Researcher: The target is a cupin type-2 domain-containing protein from the TACK group, possibly a single domain of it, and the binder is a nanobody.

Target sequence: MIVRRIGNYKPFTTVDGCRIVEVIGMKTTKTKDVSVAYATVKPKQKTLTHNHEFVEVYVILKGRGVMYIDSESKPVKKGDNILIPAKKWHCIENTGKTNLKIMCICTPAFSKEKTKLRNL

Starting nanobody, numbered sequentially along the chain: QVQLVESGGGLVQAGGSLRLSCAASGATFNLAAMTWFRQAPGKEREFVAAVITVTGKTTYLPSVKGRFTISRDNAKNTVYLQMSSLKPEDTAVYYCGGGGLYSEIKESGVDYWGQGTQVTVSS

Predicted complex (target, then binder):
Amino acid sequence: MIVRRIGNYKPFTTVDGCRIVEVIGMKTTKTKDVSVAYATVKPKQKTLTHNHEFVEVYVILKGRGVMYIDSESKPVKKGDNILIPAKKWHCIENTGKTNLKIMCICTPAFSKEKTKLRNL
Amino acid sequence: QVQLVESGGGLVQAGGSLRLSCAASGATFNLAAMTWFRQAPGKEREFVAAVITVTGKTTYLPSVKGRFTISRDNAKNTVYLQMSSLKPEDTAVYYCGGGGLYSEIKESGVDYWGQGTQVTVSS
């Protein structure tokens, strides 16, 4: 049985200022079928637009923001679950005054090699 | 996948100027940040400057702020380090670094490294 507690792992900060910690996935548990990570977006910050070759779900744990997927946008808040299909361009903006906290689930497991950045 | 090639190093007198270039080739669509680091003999590699490719936001080592300017030509996938008011303590091998969205600006988080270019500042 593998049990991973979010507070026991050192987060890192991405180039767009998002704090991320993986708890299940290729870098941690060597799990290929699924990954789970926790992301924090500071107030007034917007992640860079990117896509993945894999499916992703954002579960909003705290705060509020705007989710962008391709040409669509929608306000999101605590309790929302956002399906991001493979190869869809997406980013999320924290429109609140507190941290936006997100659980990120990927299937298959997250791989940075299968991620593309828009506007290069 | 991404290759980084530095150029522009050389010998220069204190107070002088030098411009380093770092050309990126290959799968450059994944580069979210480009960085400069330097390593003097017997010392650890230290951060010098970074630029976020999409936003143009820059960050500098405090001791070079105001003397060094990082810039990027997105059309050429090239980053520059304009160095002015050079001091002997700026002598080092300068390395270009690059990384995707999930990289970090600090040394341990860089995805791709160039081979380095020597900068020597004589007194």

How does it sit?

Modeller: The structures and binding outcomes here all come from computation, not from experiment. The nanobody engages mostly target loops. In its CDR3, L101 and S103 form backbone hydrogen bonds with target V15, and L101 lies against target D16, L48 and H50. Binder Y102 nestles among target I20, H52, F110, K112 and T115 and hydrogen bonds to H50. Binder E104 meets target F12 and T13, and binder D111 forms a salt bridge with target K112. From CDR1 and CDR2, A33 and I52 flank target V15, F29 rests on target K116, and V54 on target L48.

Researcher: What happens with Y102→M and S103→R?

Modeller: The pair is predicted to impair binding severely. The variant has no reliable placement, so its contacts are unknown. It gives up a well-surrounded ring and puts a long cation where the binder's backbone meets target V15; either could be responsible. The starting design remains the parent sequence.

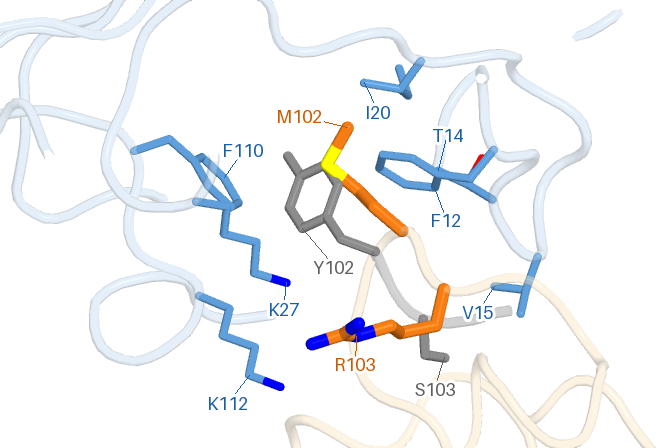
Y102→M and S103→R near target V15, I20, F110 and K112, with old side chains gray, new ones orange and target residues blue. In every panel, a dashed line is a polar contact in that particular model; only those that persist from model to model count as bonds in the text.

Researcher: And G100→Y, in CDR3?

Modeller: Computed binding goes up. The glycine only grazes target V15, whereas the tyrosine lies against target K112 and E113, whose long side chains offer a ring some nonpolar surface. Binder L101 also reaches target L117, and S103 gains a hydrogen bond to target K112, though Y102 loses target H52. This variant becomes the parent sequence.

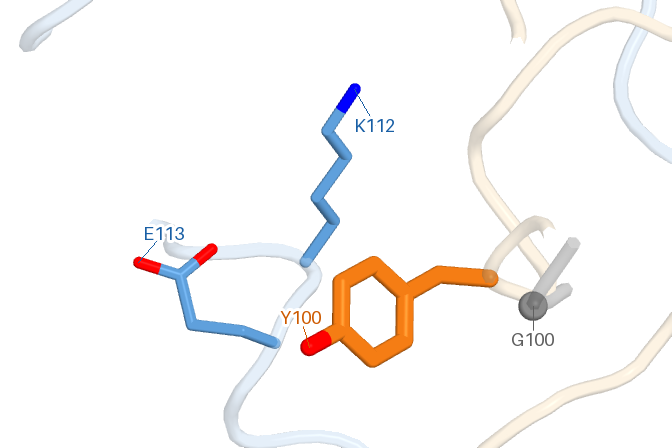
G100→Y beside target K112 and E113.

Researcher: What about Y100→M with S103→I?

Modeller: The modelled interaction gets much weaker, and no dependable pose emerges. Methionine lacks the flat face that covers target K112 and E113, and isoleucine lacks the hydroxyl with which serine can bond to K112. Both losses are plausible causes, and neither replacement is kept.

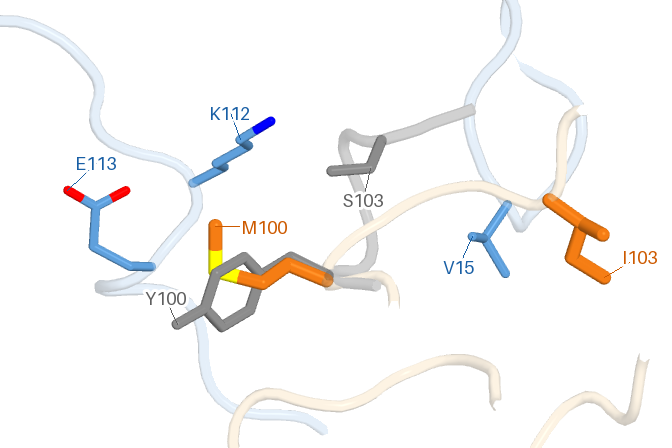
Y100→M and S103→I overlaid on the parent's pose, with target V15, K112 and E113.

Researcher: How do N30→T in CDR1 and Y102→F fare?

Modeller: Predicted binding is improved. Binder N30 hydrogen bonds to the backbone of target E113, while threonine only brushes E113, T115 and L117. F102 loses the hydrogen bond to target H50 but keeps the ring against T14, I20, H50, F110 and T115, and regains H52, suggesting that the hydroxyl is dispensable. Binder F29 also gains a backbone hydrogen bond with target L117, and binder K106 no longer sits close to the like-charged target K10. The credit cannot be divided, and both replacements enter the parent sequence.

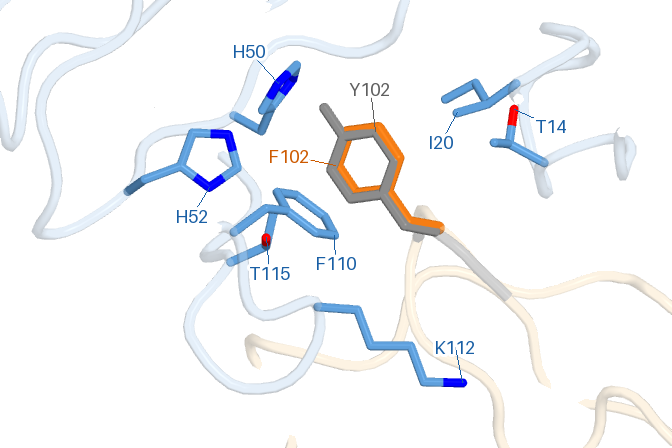
Y102→F among target T14, I20, H50, H52, F110 and T115.

Researcher: What does L101→N do?

Modeller: It is computed to be highly unfavorable. Leucine fits against target D16, L48, H50 and L117 while its backbone bonds to V15; with asparagine, the complex cannot be placed with confidence. A polar amide probably serves this partly greasy site poorly. Leucine stays.

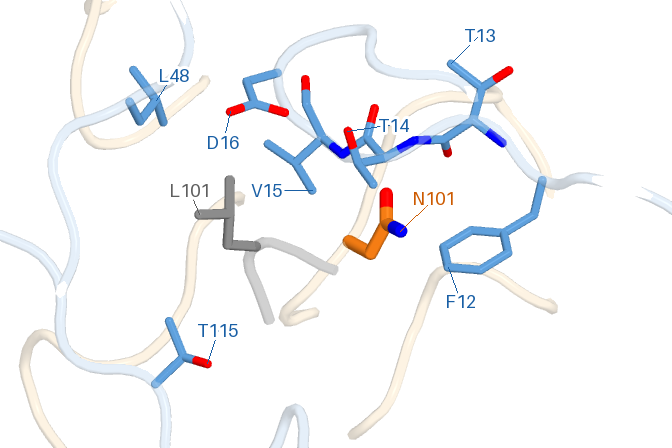
L101→N overlaid on the parent's pose, near target V15, D16 and L48.

Researcher: And Y100→Q?

Modeller: Computed binding drops sharply. Glutamine still touches target K112 but loses E113. Binder F102 also parts from target T14, and binder I105 from target V15. The ring may therefore brace the loop as well as cover the target, and it is retained.

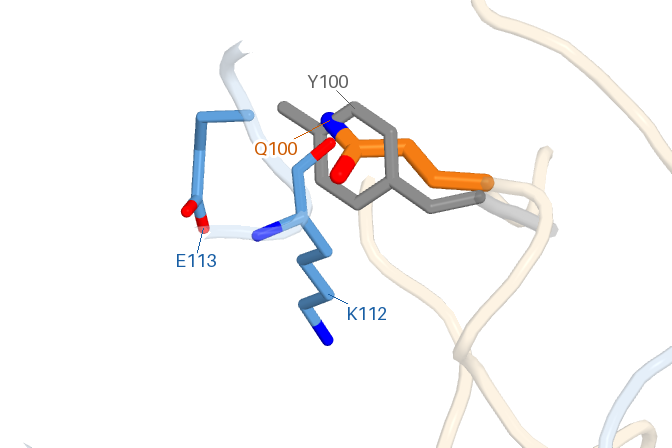
Y100→Q beside target K112 and E113.

Researcher: What follows from T53→S in CDR2 with D111→K?

Modeller: Predicted binding is greatly reduced, with no trustworthy pose. Binder T53 has only a glancing contact with target L117, whereas D111 pairs with target K112. Turning that attraction into repulsion is the likelier cause, though it is not tested alone. The parent sequence stands.

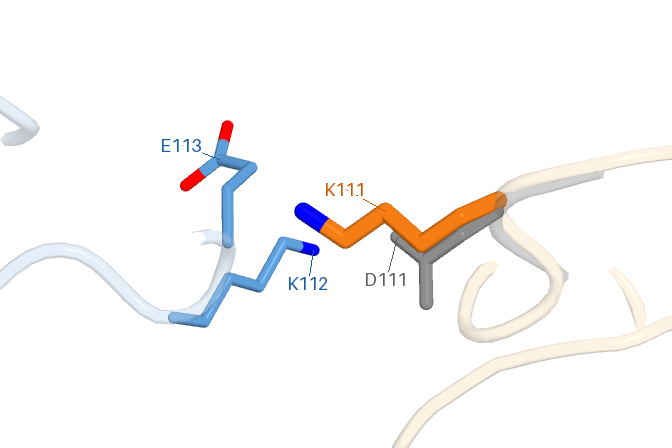
D111→K overlaid on the parent's pose, with target K112 and E113.

Researcher: How about F29→S and G99→F?

Modeller: The modelled interaction gets much stronger. Binder S29 gives up the ring's contact with target K116 but keeps the backbone hydrogen bond to L117. At the base of CDR3, G99 has no consistent target contact, and F99 merely skims target V15. These contacts do not explain the gain. Replacing a flexible glycine might steady the loop, but that is conjecture. Both replacements are carried forward.

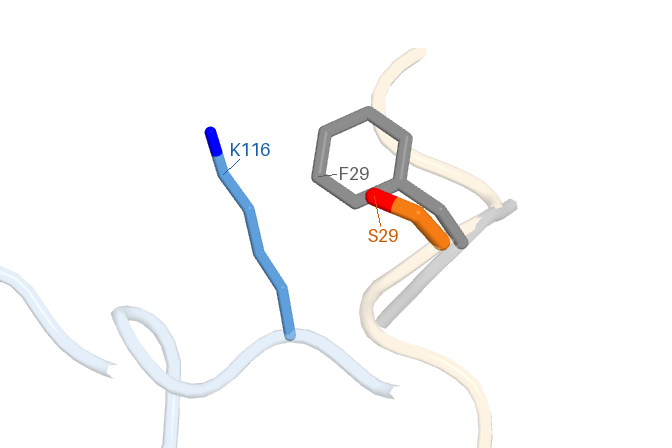
F29→S near target K116.

Researcher: What of L31→V in CDR1 with Y100→F?

Modeller: Predicted binding is essentially unchanged. Binder L31 lightly touches target L117 and L120, and valine reaches only L117. F100 covers target K112 and E113 as tyrosine does, so the ring seems to matter more than its hydroxyl. The parent sequence is kept.

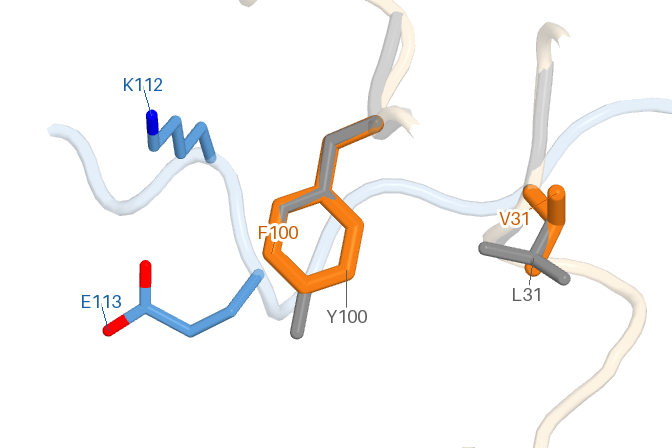
Y100→F, from the variant that also carries L31→V, beside target K112 and E113.

Researcher: And Y100→N with L101→W?

Modeller: Together they are predicted to impair binding heavily, and the binder finds no convincing position. Asparagine removes the ring from target K112 and E113, as glutamine does, while tryptophan may be too bulky for the leucine's place between target H50 and L117. Their effects cannot be separated, and neither is adopted.

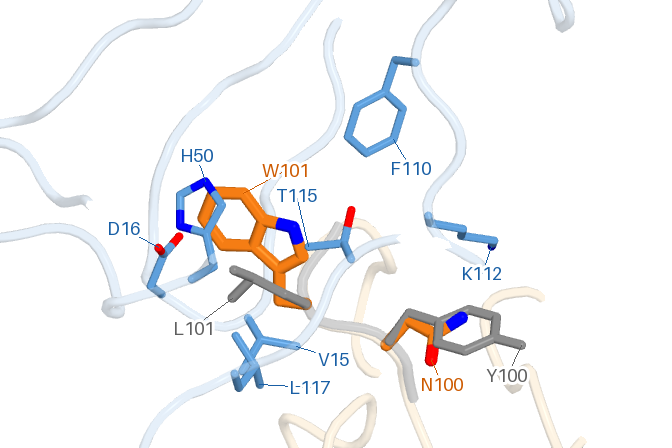
L101→W and Y100→N near target V15, D16, H50, K112 and L117.

Researcher: What does A32→D do in CDR1?

Modeller: Computed binding falls steeply. The alanine tucks against target V15 and L117, and the aspartate variant has no reliable pose. Burying a charge between those nonpolar side chains would probably be costly, so the result makes chemical sense. Alanine remains.

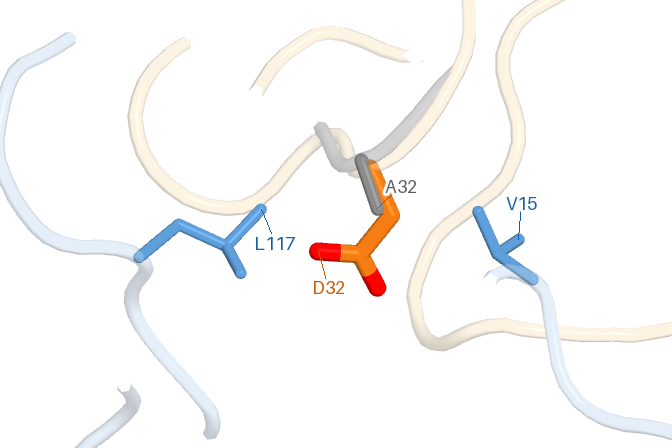
A32→D overlaid on the parent's pose, with target V15 and L117.

Researcher: How do T30→V and E104→N compare?

Modeller: The pair is computed to be unfavorable. Binder V30 remains peripheral, losing a faint contact with target K116. N104 stays against target F12 and hydrogen bonds to the backbone of T13, where glutamate rests against both. Binder I105 gains contact and a backbone bond with T13, and F99 moves closer to target V15. However, binder S103 loses its backbone bond with V15, F102 loses target T14, and V54 loses target L117. This rearrangement may cost more than it returns. The parent sequence holds.

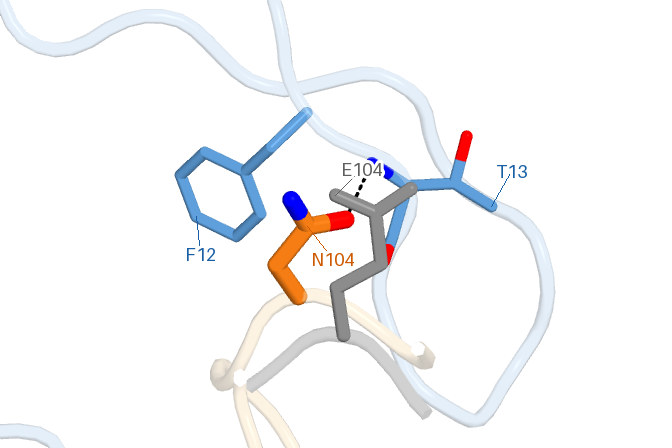
E104→N beside target F12 and T13.

Researcher: What about S29→Y with Y100→F?

Modeller: Computed binding stays about level. Binder Y29 restores a ring against target K116 and keeps the backbone bond to L117, while F100 again covers target K112 and E113. Position 29 thus seems to work mainly through its backbone, which hints that F99 drives the earlier gain without proving it. Neither replacement is taken up.

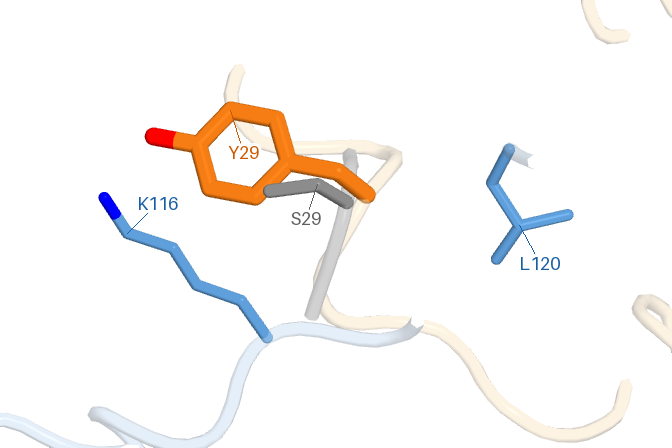
S29→Y near target K116 and L120.

Researcher: And Y100→F with I105→V?

Modeller: The modelled interaction gets weaker. F100 keeps target K112 and E113, and binder V105 still meets target V15, but binder E104 loses target T13. Since F100 appears in variants with little predicted change, the shorter side chain at 105 is the likelier cause, though it is not isolated. The parent sequence stays.

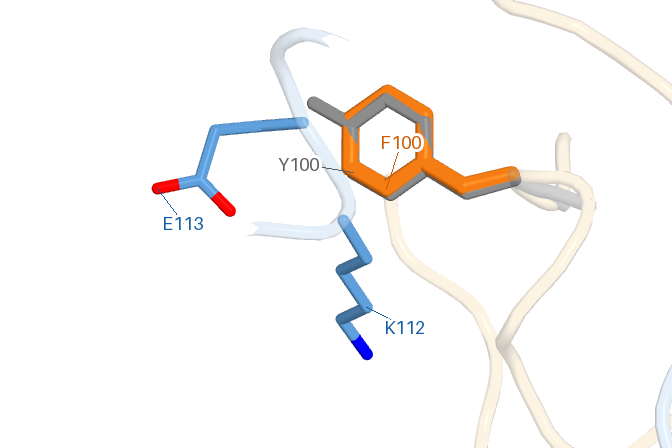
Y100→F beside target K112 and E113.

Researcher: What does L31→I do?

Modeller: Predicted binding is about the same. Isoleucine brushes target L117 and loses leucine's faint contact with L120. As with valine, this edge position appears tolerant, and leucine is left in place.

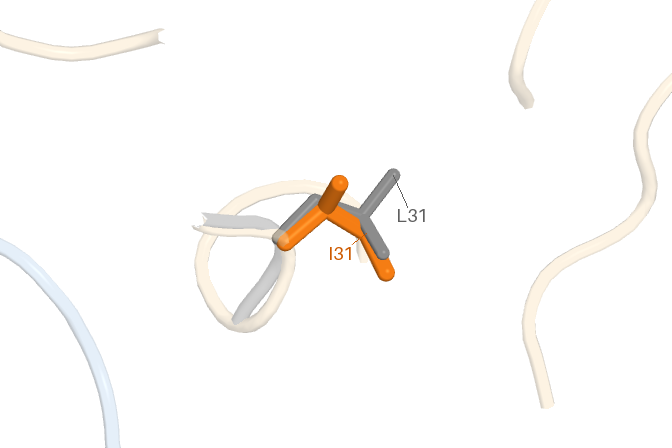
L31→I, with no target residue close enough to be drawn.

Researcher: Which design comes out best overall?

Modeller: The one carrying F29→S, N30→T, G99→F, G100→Y and Y102→F. Its modelled interface is confident, and its predicted binding is far better than the starting design's.

Final sequence: QVQLVESGGGLVQAGGSLRLSCAASGATSTLAAMTWFRQAPGKEREFVAAVITVTGKTTYLPSVKGRFTISRDNAKNTVYLQMSSLKPEDTAVYYCGGFYLFSEIKESGVDYWGQGTQVTVSS

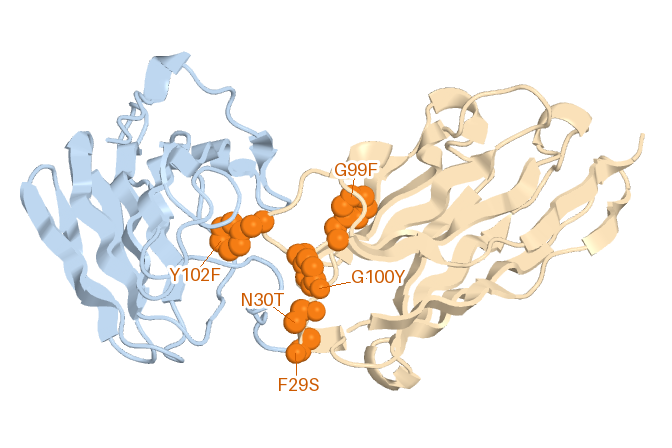
The whole final complex, with the target pale blue, the binder pale orange and side chains that differ from the start as orange spheres.

Researcher: So what does this target want from a binder?

Modeller: The predictions favor a CDR3 that bonds to the backbone of target V15 through binder positions 101 and 103. They favor an aromatic ring at 100 over target K112 and E113, leucine at 101 by target L48, H50 and L117, and a ring at 102 among target I20, H50 and F110. A small nonpolar residue suits 32, against target V15 and L117.

On evidence from paired replacements, they also favor F99, E104 and I105, along with S103 and D111 as partners for target K112. Binder positions 29 and 31 appear more forgiving. The choices to avoid are polar amides at 100 or 101, an acid at 32 and, less certainly, bulky residues at 101 or 103 and a positive charge at 111.